Student: The target is a small auxin up regulated protein from Petrosaviidae: MGSRRGPSCKFESSETPKGYVPVLVVAGERSERFMLRVELFKHPFIVALLQRAAEEFGFQQRGVIRLPCDVEEFRRALLELS

The starting binder is a nanobody, numbered sequentially along its chain: QVQLVEYGGGSVQAGGYLRLSCVASGSTSSINSMGWYRQAPGKERELVASILRSGGTLYADSVKGRFTISRDNAKNTVYLQMNSLKPEDTAVYYCAASVRSPRSDVYWGQGTQVTVSS

Predicted starting complex, target first:
Amino acid sequence: MGSRRGPSCKFESSETPKGYVPVLVVAGERSERFMLRVELFKHPFIVALLQRAAEEFGFQQRGVIRLPCDVEEFRRALLELS
Amino acid sequence: QVQLVEYGGGSVQAGGYLRLSCVASGSTSSINSMGWYRQAPGKERELVASILRSGGTLYADSVKGRFTISRDNAKNTVYLQMNSLKPEDTAVYYCAASVRSPRSDVYWGQGTQVTVSS
Repeated sequence: MGSRRGPSCKFESSETPKGYVPVLVVAGERSERFMLRVELFKHPFIVALLQRAAEEFGFQQRGVIRLPCDVEEFRRALLELS
Repeated sequence: QVQLVEYGGGSVQAGGYLRLSCVASGSTSSINSMGWYRQAPGKERELVASILRSGGTLYADSVKGRFTISRDNAKNTVYLQMNSLKPEDTAVYYCAASVRSPRSDVYWGQGTQVTVSS
């Protein structure tokens, strides 16, 4: 690992643990950020939310994946999937 | 490991109905989510409906209000009731189950054909 770090390039990646993907769960004006293990993205429930997200929000090149789901329902589902 | 077998496919006229079933066997206590997917010729496989072990459900917008996913825990079976069928629903329907594990394995059935004629 050479000294390839530039003084201004260190910002977002330090907040995301390895093997996790940040998502923003959104319902109306409420939202909450979650960190999901990358393996969860193949579960039918998560696939359903990703499909819904593509139809509702479109695909964004930068930024956090948005999942259209009630926050408390998502929290409960996430505990069950883990 | 988990084995899944789909039943109930067939041919119906538009406006008709079908009920698919998916029977799970093997290490079924580890299943935490099941779903129905479908794939029409020349298209990518898409999620149709999902159900959590606790009973929470999600549907693709294209089937919401027409299809209902349900679960019979005693029989290790998941159903898809398909009402008001359209020619666009023609596809091979696959059952899938995800298990609680570090790798989050997903198991698939072999699929059942649904054909809706106008």

Tutor: All structures and binding effects here are predicted, and none is measured.

Student: Does P102I, in the binder's CDR3, compromise binding relative to the starting design?

Tutor: Yes, it is predicted to. Ile102 keeps the backbone hydrogen bond that Pro102 makes to the target's Arg37, and binder Ser33 gains one to the backbone of target Phe45. The contacts don't explain the loss, though proline's ring may help hold the loop in shape.

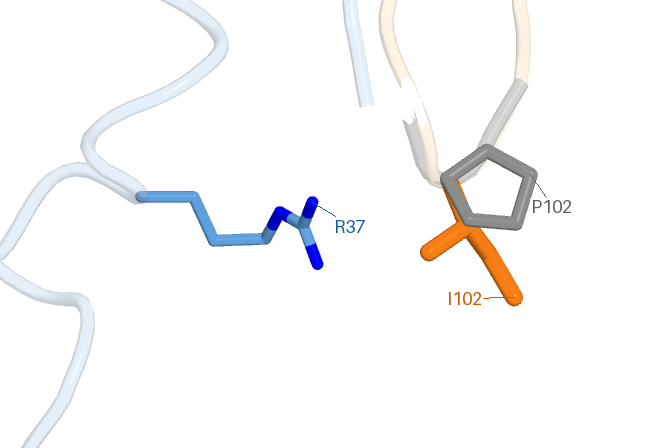
P102I beside target Arg37, with the old side chain gray, the new one orange and target residues blue. Only one of the repeated predictions is pictured each time, with dashes for its possible hydrogen bonds; some don't hold up in repeat predictions, and the text doesn't count them.

Student: Suppose L52M and L58Q were introduced into CDR2. What would happen to binding?

Tutor: It would probably weaken. Met52 touches the same helical target residues as Leu52: Phe45, Ala77, Glu80 and Leu81. Gln58 keeps leucine's contacts with target Phe45, Ala48 and Leu49 and adds a hydrogen bond to Arg52. However, binder Asn32 loses its bond to target His43. Neither replacement can be blamed separately.

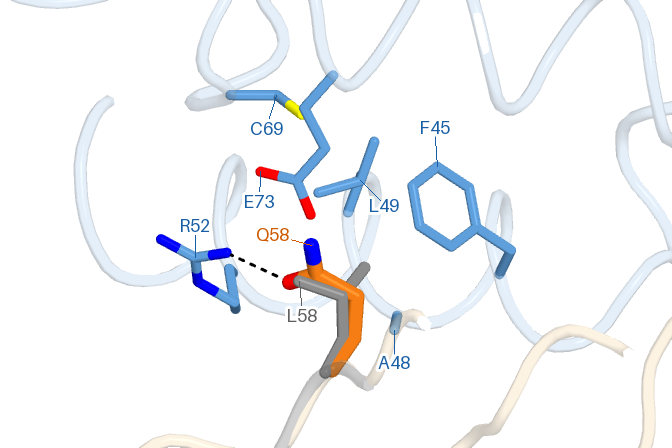
L58Q with target Phe45, Ala48, Leu49 and Arg52.

Student: Gain, loss or no change from L52K with S101Y?

Tutor: A large predicted loss, with no reliable bound structure. Binder Ser101 only grazes target Arg37, whereas Leu52 lies against a mostly nonpolar patch. Putting lysine's charge there could be costly, although the tyrosine may contribute too.

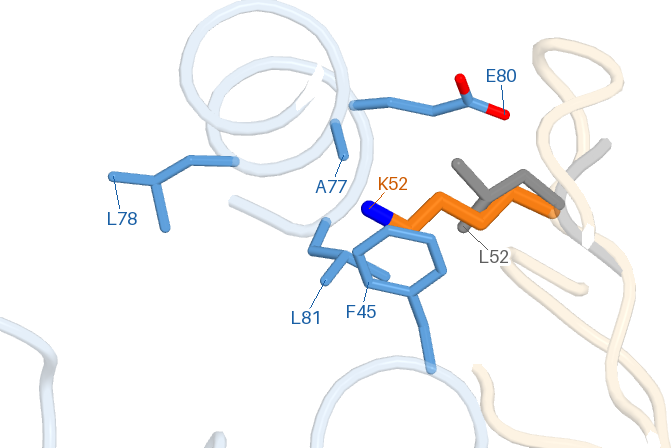
L52K laid onto the earlier pose, near target Phe45, Ala77, Glu80 and Leu81.

Student: Does L52I alone leave the binder's affinity intact?

Tutor: No, predicted affinity drops. Ile52 still meets target Phe45 and Ala77 but no longer reaches Glu80 or Leu81. Isoleucine is just as greasy as leucine but branches closer to the backbone, so shape appears to matter here.

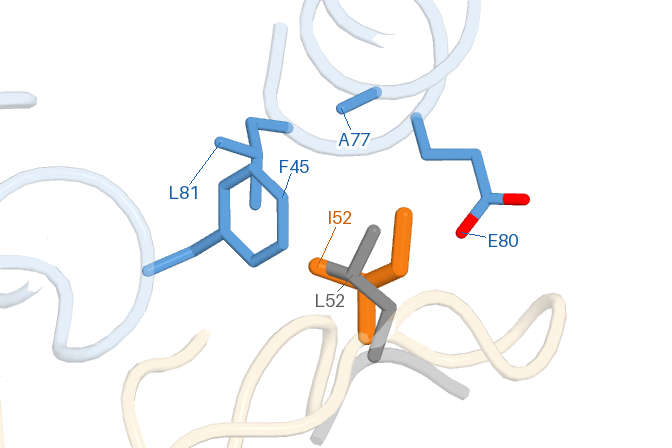
L52I with target Phe45, Ala77, Glu80 and Leu81.

Student: Is L58V favourable or unfavourable for binding?

Tutor: Unfavourable, as modelled. Val58 retains the contacts with target Phe45, Ala48 and Leu49 and also touches Arg52, so no lost partner accounts for it. Perhaps the shorter side chain covers that surface less well.

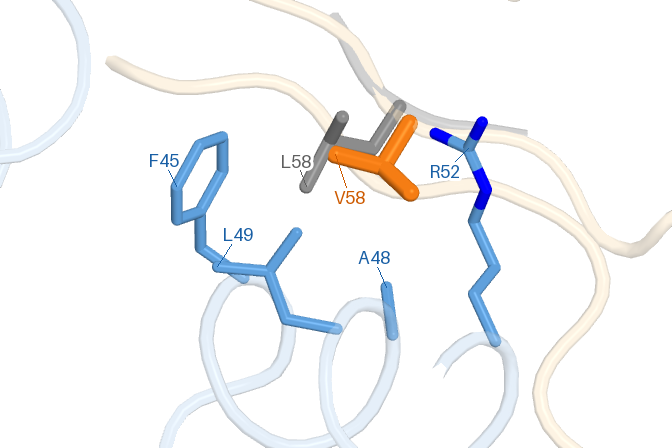
L58V with target Phe45, Ala48, Leu49 and Arg52.

Student: Does S98G, in CDR3, compromise binding relative to the running best, still the starting design?

Tutor: No, it's a predicted improvement. Ser98 rests against His43, in a target loop, and hydrogen-bonds to it, while Gly98 only brushes His43 and Pro44. Meanwhile, binder Ser33 gains a bond to the target's Phe45 backbone, and binder Ser104 one to Arg37. Both bonds also appear in losing mutants, so the benefit may lie in glycine giving the loop room to settle. S98G is carried forward.

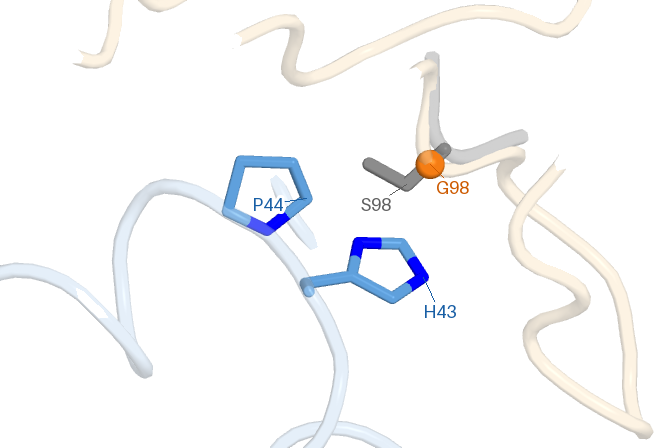
S98G beside target His43 and Pro44.

Student: Suppose P102L were added. What would happen?

Tutor: Binding would probably weaken. Leu102 preserves the backbone bond to Arg37, on a target strand, and gains nothing. As with isoleucine, the contacts give no reason, but both results fit a structural role for proline.

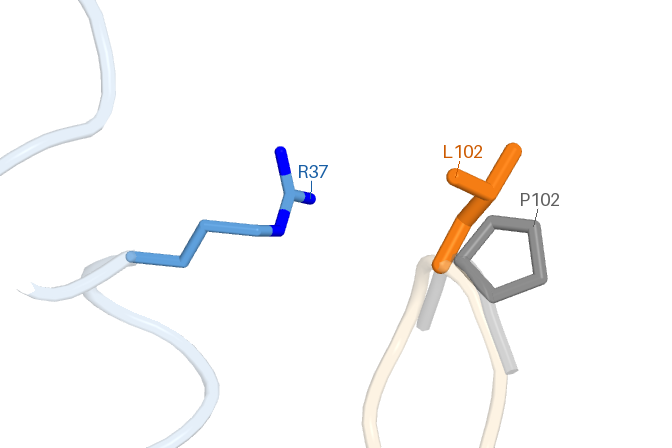
P102L beside target Arg37.

Student: Gain, loss or no change from G56M with S104G?

Tutor: A predicted gain. In CDR2, Gly56 has no steady partner, whereas Met56 lies against target Phe45 and Glu73. Binder Ser50 now reaches Phe45 too. In CDR3, Gly104 gives up serine's bond to target Arg37 and its packing against Glu39. Covering more of the aromatic ring plausibly helps, but the credit can't be divided. Both replacements join the running best.

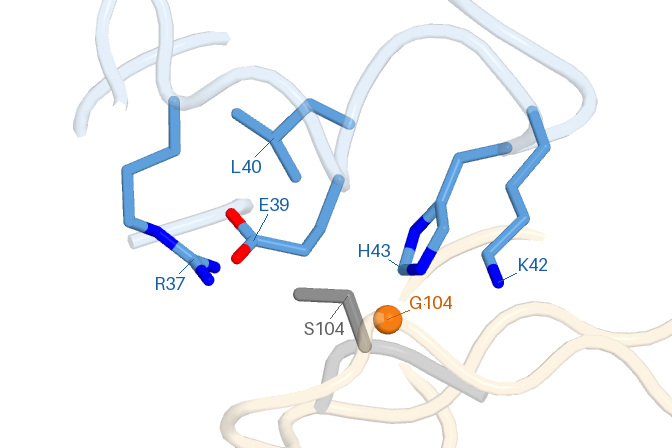
S104G with target Arg37, Glu39, Lys42 and His43.

Student: Do M56L and G98S together leave affinity intact?

Tutor: No, computed affinity falls. Leu56 touches target Phe45 and Glu73 as methionine does, and Ser98 recovers its bond to His43. But binder Ser50 loses Phe45, while binder Val99 loses a backbone bond to His43 and Val106 its packing there. That fits the earlier preference for Gly98, though leucine may share the blame.

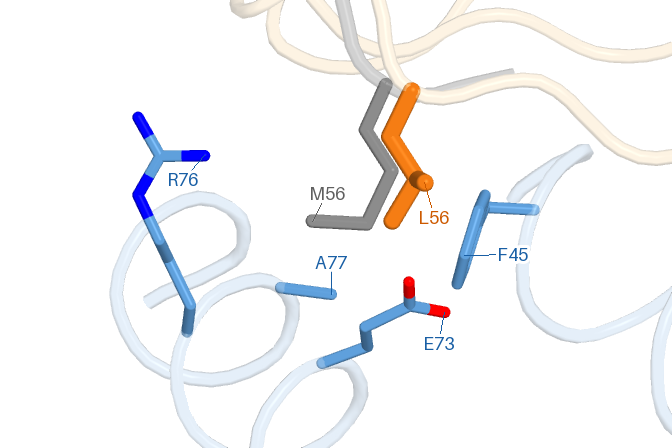
M56L with target Phe45, Glu73, Arg76 and Ala77.

Student: Is G35I with L52H favourable or unfavourable?

Tutor: Strongly unfavourable in the prediction, which yields no trustworthy complex. Binder Gly35, in CDR1, sits just at the edge of target Pro44 and may have no room for isoleucine. Histidine also puts a polar ring where Leu52 meets a largely nonpolar surface. Either could be responsible.

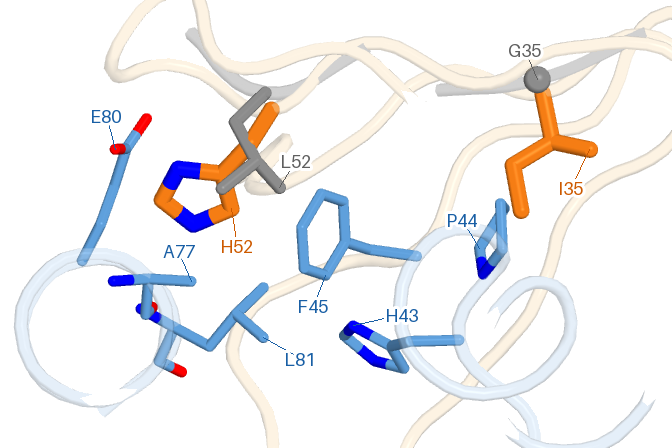
L52H and G35I laid onto the earlier pose, near target Pro44, Phe45, Ala77 and Leu81.

Student: Does L52Y compromise binding relative to the running best?

Tutor: Yes, severely, according to the prediction, and no dependable binding arrangement emerges. This time position 52 changes alone. The space that leucine fills among target Phe45, Ala77, Glu80 and Leu81 probably cannot take a large, rigid ring.

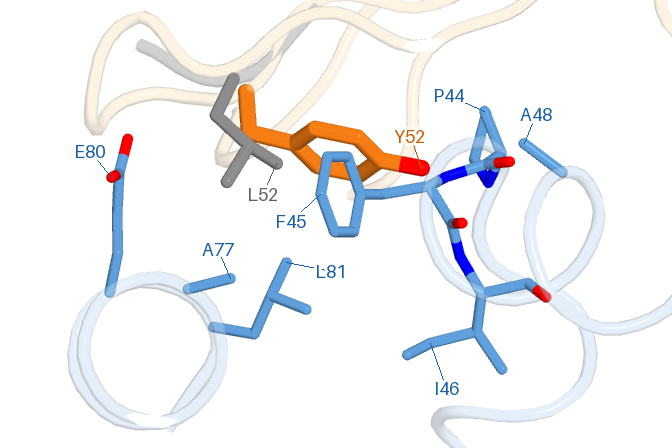
L52Y laid onto the earlier pose, near target Phe45, Ala77, Glu80 and Leu81.

Student: Suppose N32H and A96G were introduced. How would binding respond?

Tutor: It would probably weaken. Asn32, in CDR1, hydrogen-bonds to target His43 and the Leu81 backbone. His32 still leans on Leu81 but makes neither bond, and binder Val99 also loses its bond to His43. Binder position 96 hardly touches target Pro44 before or after. The missing bonds are a plausible cause, though A96G could matter too.

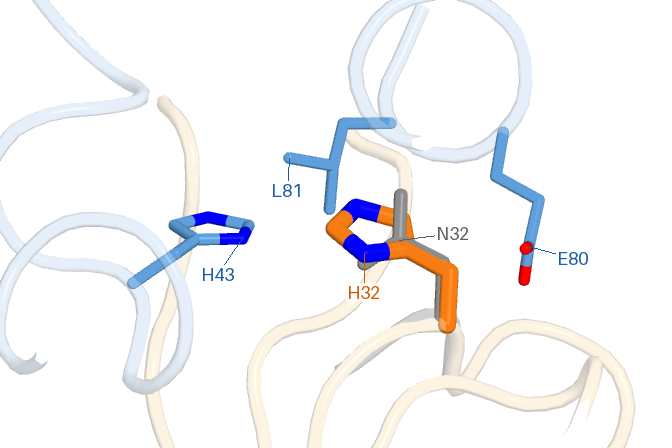
N32H with target His43, Glu80 and Leu81.

Student: Gain, loss or no change from N32D alone?

Tutor: A predicted loss. Asp32 forfeits both hydrogen bonds and only skims target Glu80 and Leu81. Aspartate is about asparagine's size but lacks the amide hydrogens that can bond to a backbone carbonyl, and its charge may be unwelcome near Glu80.

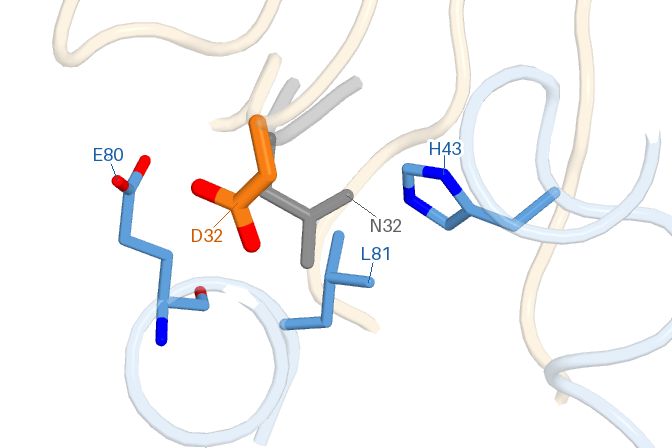
N32D with target His43, Glu80 and Leu81.

Student: Does G98L with G104A leave affinity intact?

Tutor: No, predicted affinity drops sharply, and the binder finds no convincing placement. Gly98 lies beside target His43 and Pro44, and Gly104 beside Glu39, Lys42 and His43. Added side chains may crowd this stretch or restrict how CDR3 bends, but their effects can't be separated.

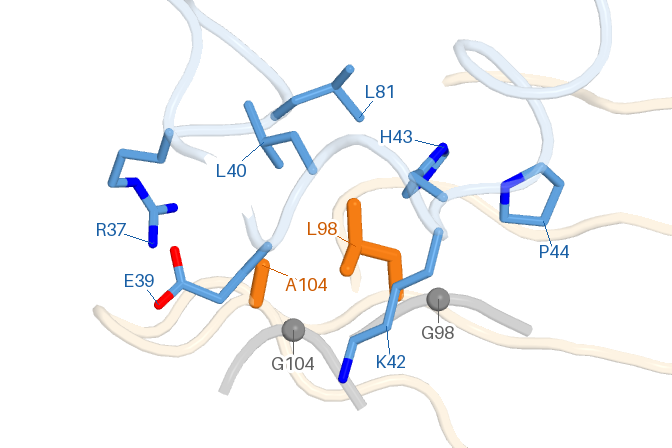
G104A and G98L with target Glu39, Lys42, His43 and Pro44.

Student: Is S33W with L52K favourable or unfavourable?

Tutor: Very unfavourable, as computed, with no credible docked structure. Tryptophan is far bulkier than binder Ser33, which sits close enough to bond to the target's Phe45 backbone. Lysine again displaces Leu52 from its mostly nonpolar patch, so this says little about tryptophan alone.

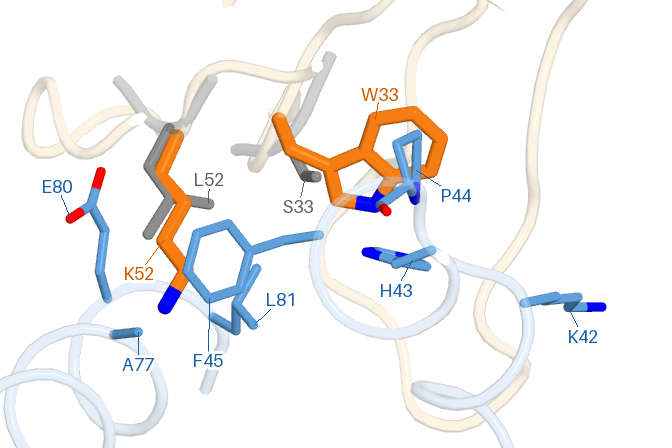
L52K and S33W laid onto the earlier pose, near target His43, Pro44, Phe45 and Leu81.

Student: Do L52R and M56Y compromise binding relative to the running best?

Tutor: Yes, the predicted loss is large, and the bound structure is uncertain. Binder Leu52 and Met56 both rest on target Phe45. Arginine brings bulk and charge, and tyrosine trades a flexible chain for a stiff ring. Position 52 is the likelier culprit given its other mutants, but that is an inference.

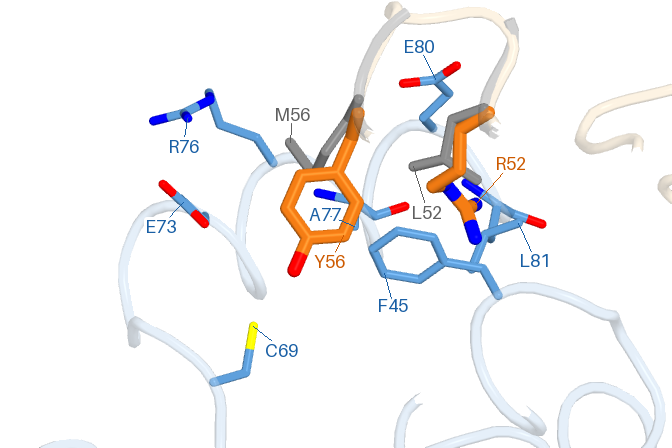
L52R and M56Y laid onto the earlier pose, near target Phe45, Glu73, Ala77 and Glu80.

Student: Suppose S33D and L58E were introduced. What would happen to binding?

Tutor: It would likely improve. Asp33 keeps serine's bond to the target's Phe45 backbone, adds one to His43, and nestles against His43, Pro44, Phe45 and Leu81. Glu58 retains leucine's contacts with Phe45, Ala48 and Leu49 and forms a salt bridge with target Arg52, although binder Ser50 slips off Phe45. Glutamate's carbon chain seems to cover the nonpolar surface while its tip reaches an opposite charge, which glutamine and valine cannot supply. Neither replacement is assessed alone, and both are carried forward.

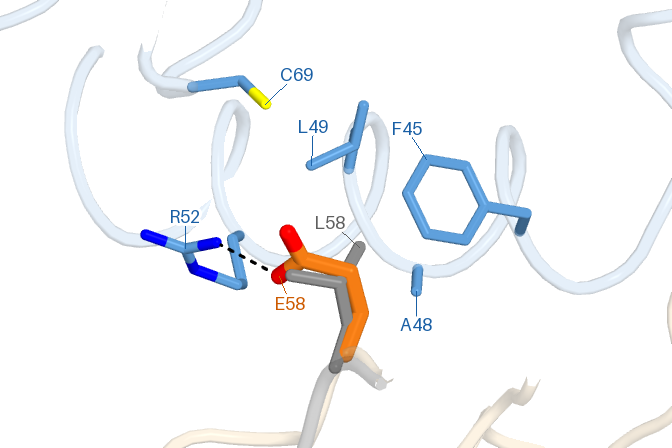
L58E with target Phe45, Ala48, Leu49 and Arg52.

Student: Gain, loss or no change from G35R with L52I?

Tutor: A large predicted loss, leaving no reliable complex. L52I alone is a milder setback in the starting design, so arginine probably adds damage by crowding target Pro44, which binder Gly35 only just touches. The binder has changed in between, however, so the comparison is imperfect.

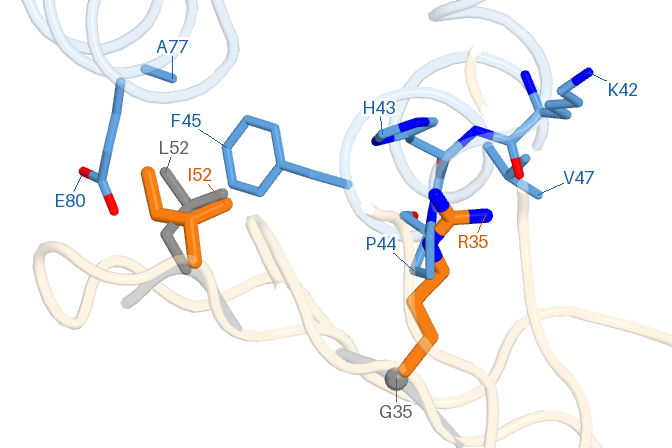
L52I and G35R laid onto the earlier pose, near target Pro44, Phe45, Ala77 and Glu80.

Student: Which design is best overall?

Tutor: The one carrying S33D, G56M, L58E, S98G and S104G. It is predicted to bind far better than the start, with a confidently modelled interface.

Its sequence is: QVQLVEYGGGSVQAGGYLRLSCVASGSTSSINDMGWYRQAPGKERELVASILRSGMTEYADSVKGRFTISRDNAKNTVYLQMNSLKPEDTAVYYCAAGVRSPRGDVYWGQGTQVTVSS

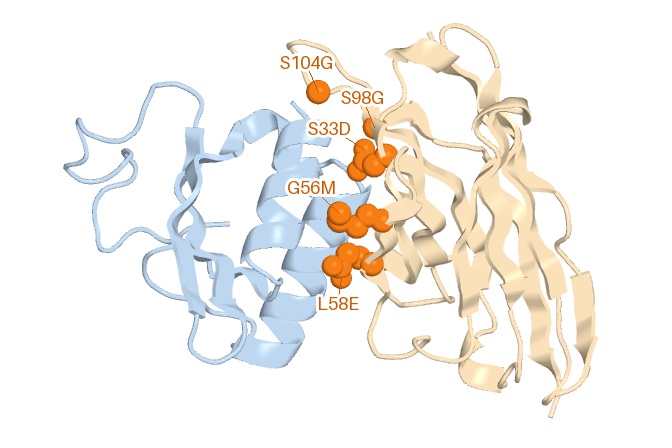
The final complex, with the target pale blue, the binder pale orange and side chains that differ from the start as orange spheres.

Student: What does this target want from a binder?

Tutor: The predictions favor close nonpolar packing around the target's Pro44 and Phe45, bordered by well-placed polar groups. Binder Leu52 spans Phe45, Ala77, Glu80 and Leu81, and every mutant replacing it fares worse. Met56 adds cover on Phe45, while framework Tyr37 meets target Pro44 and Val47, and framework Leu47 meets Val47 and Ala48.

At the edges, they favor the binder's Asn32 amide for the target's Leu81 backbone, and the pairing of Asp33 near target His43 with Glu58 near target Arg52. Binder Arg53 and Ser54, never varied, hydrogen-bond to target Glu80. In CDR3, the preferred design has glycine at 98 and 104 and proline at 102, with backbone bonds to target Lys42 and His43.

They argue against charge, rings or altered branching at binder position 52, aspartate at 32 and valine at 58. Less certainly, since those replacements come in pairs, they also discourage bulk at 35 and added side chains at 98 and 104.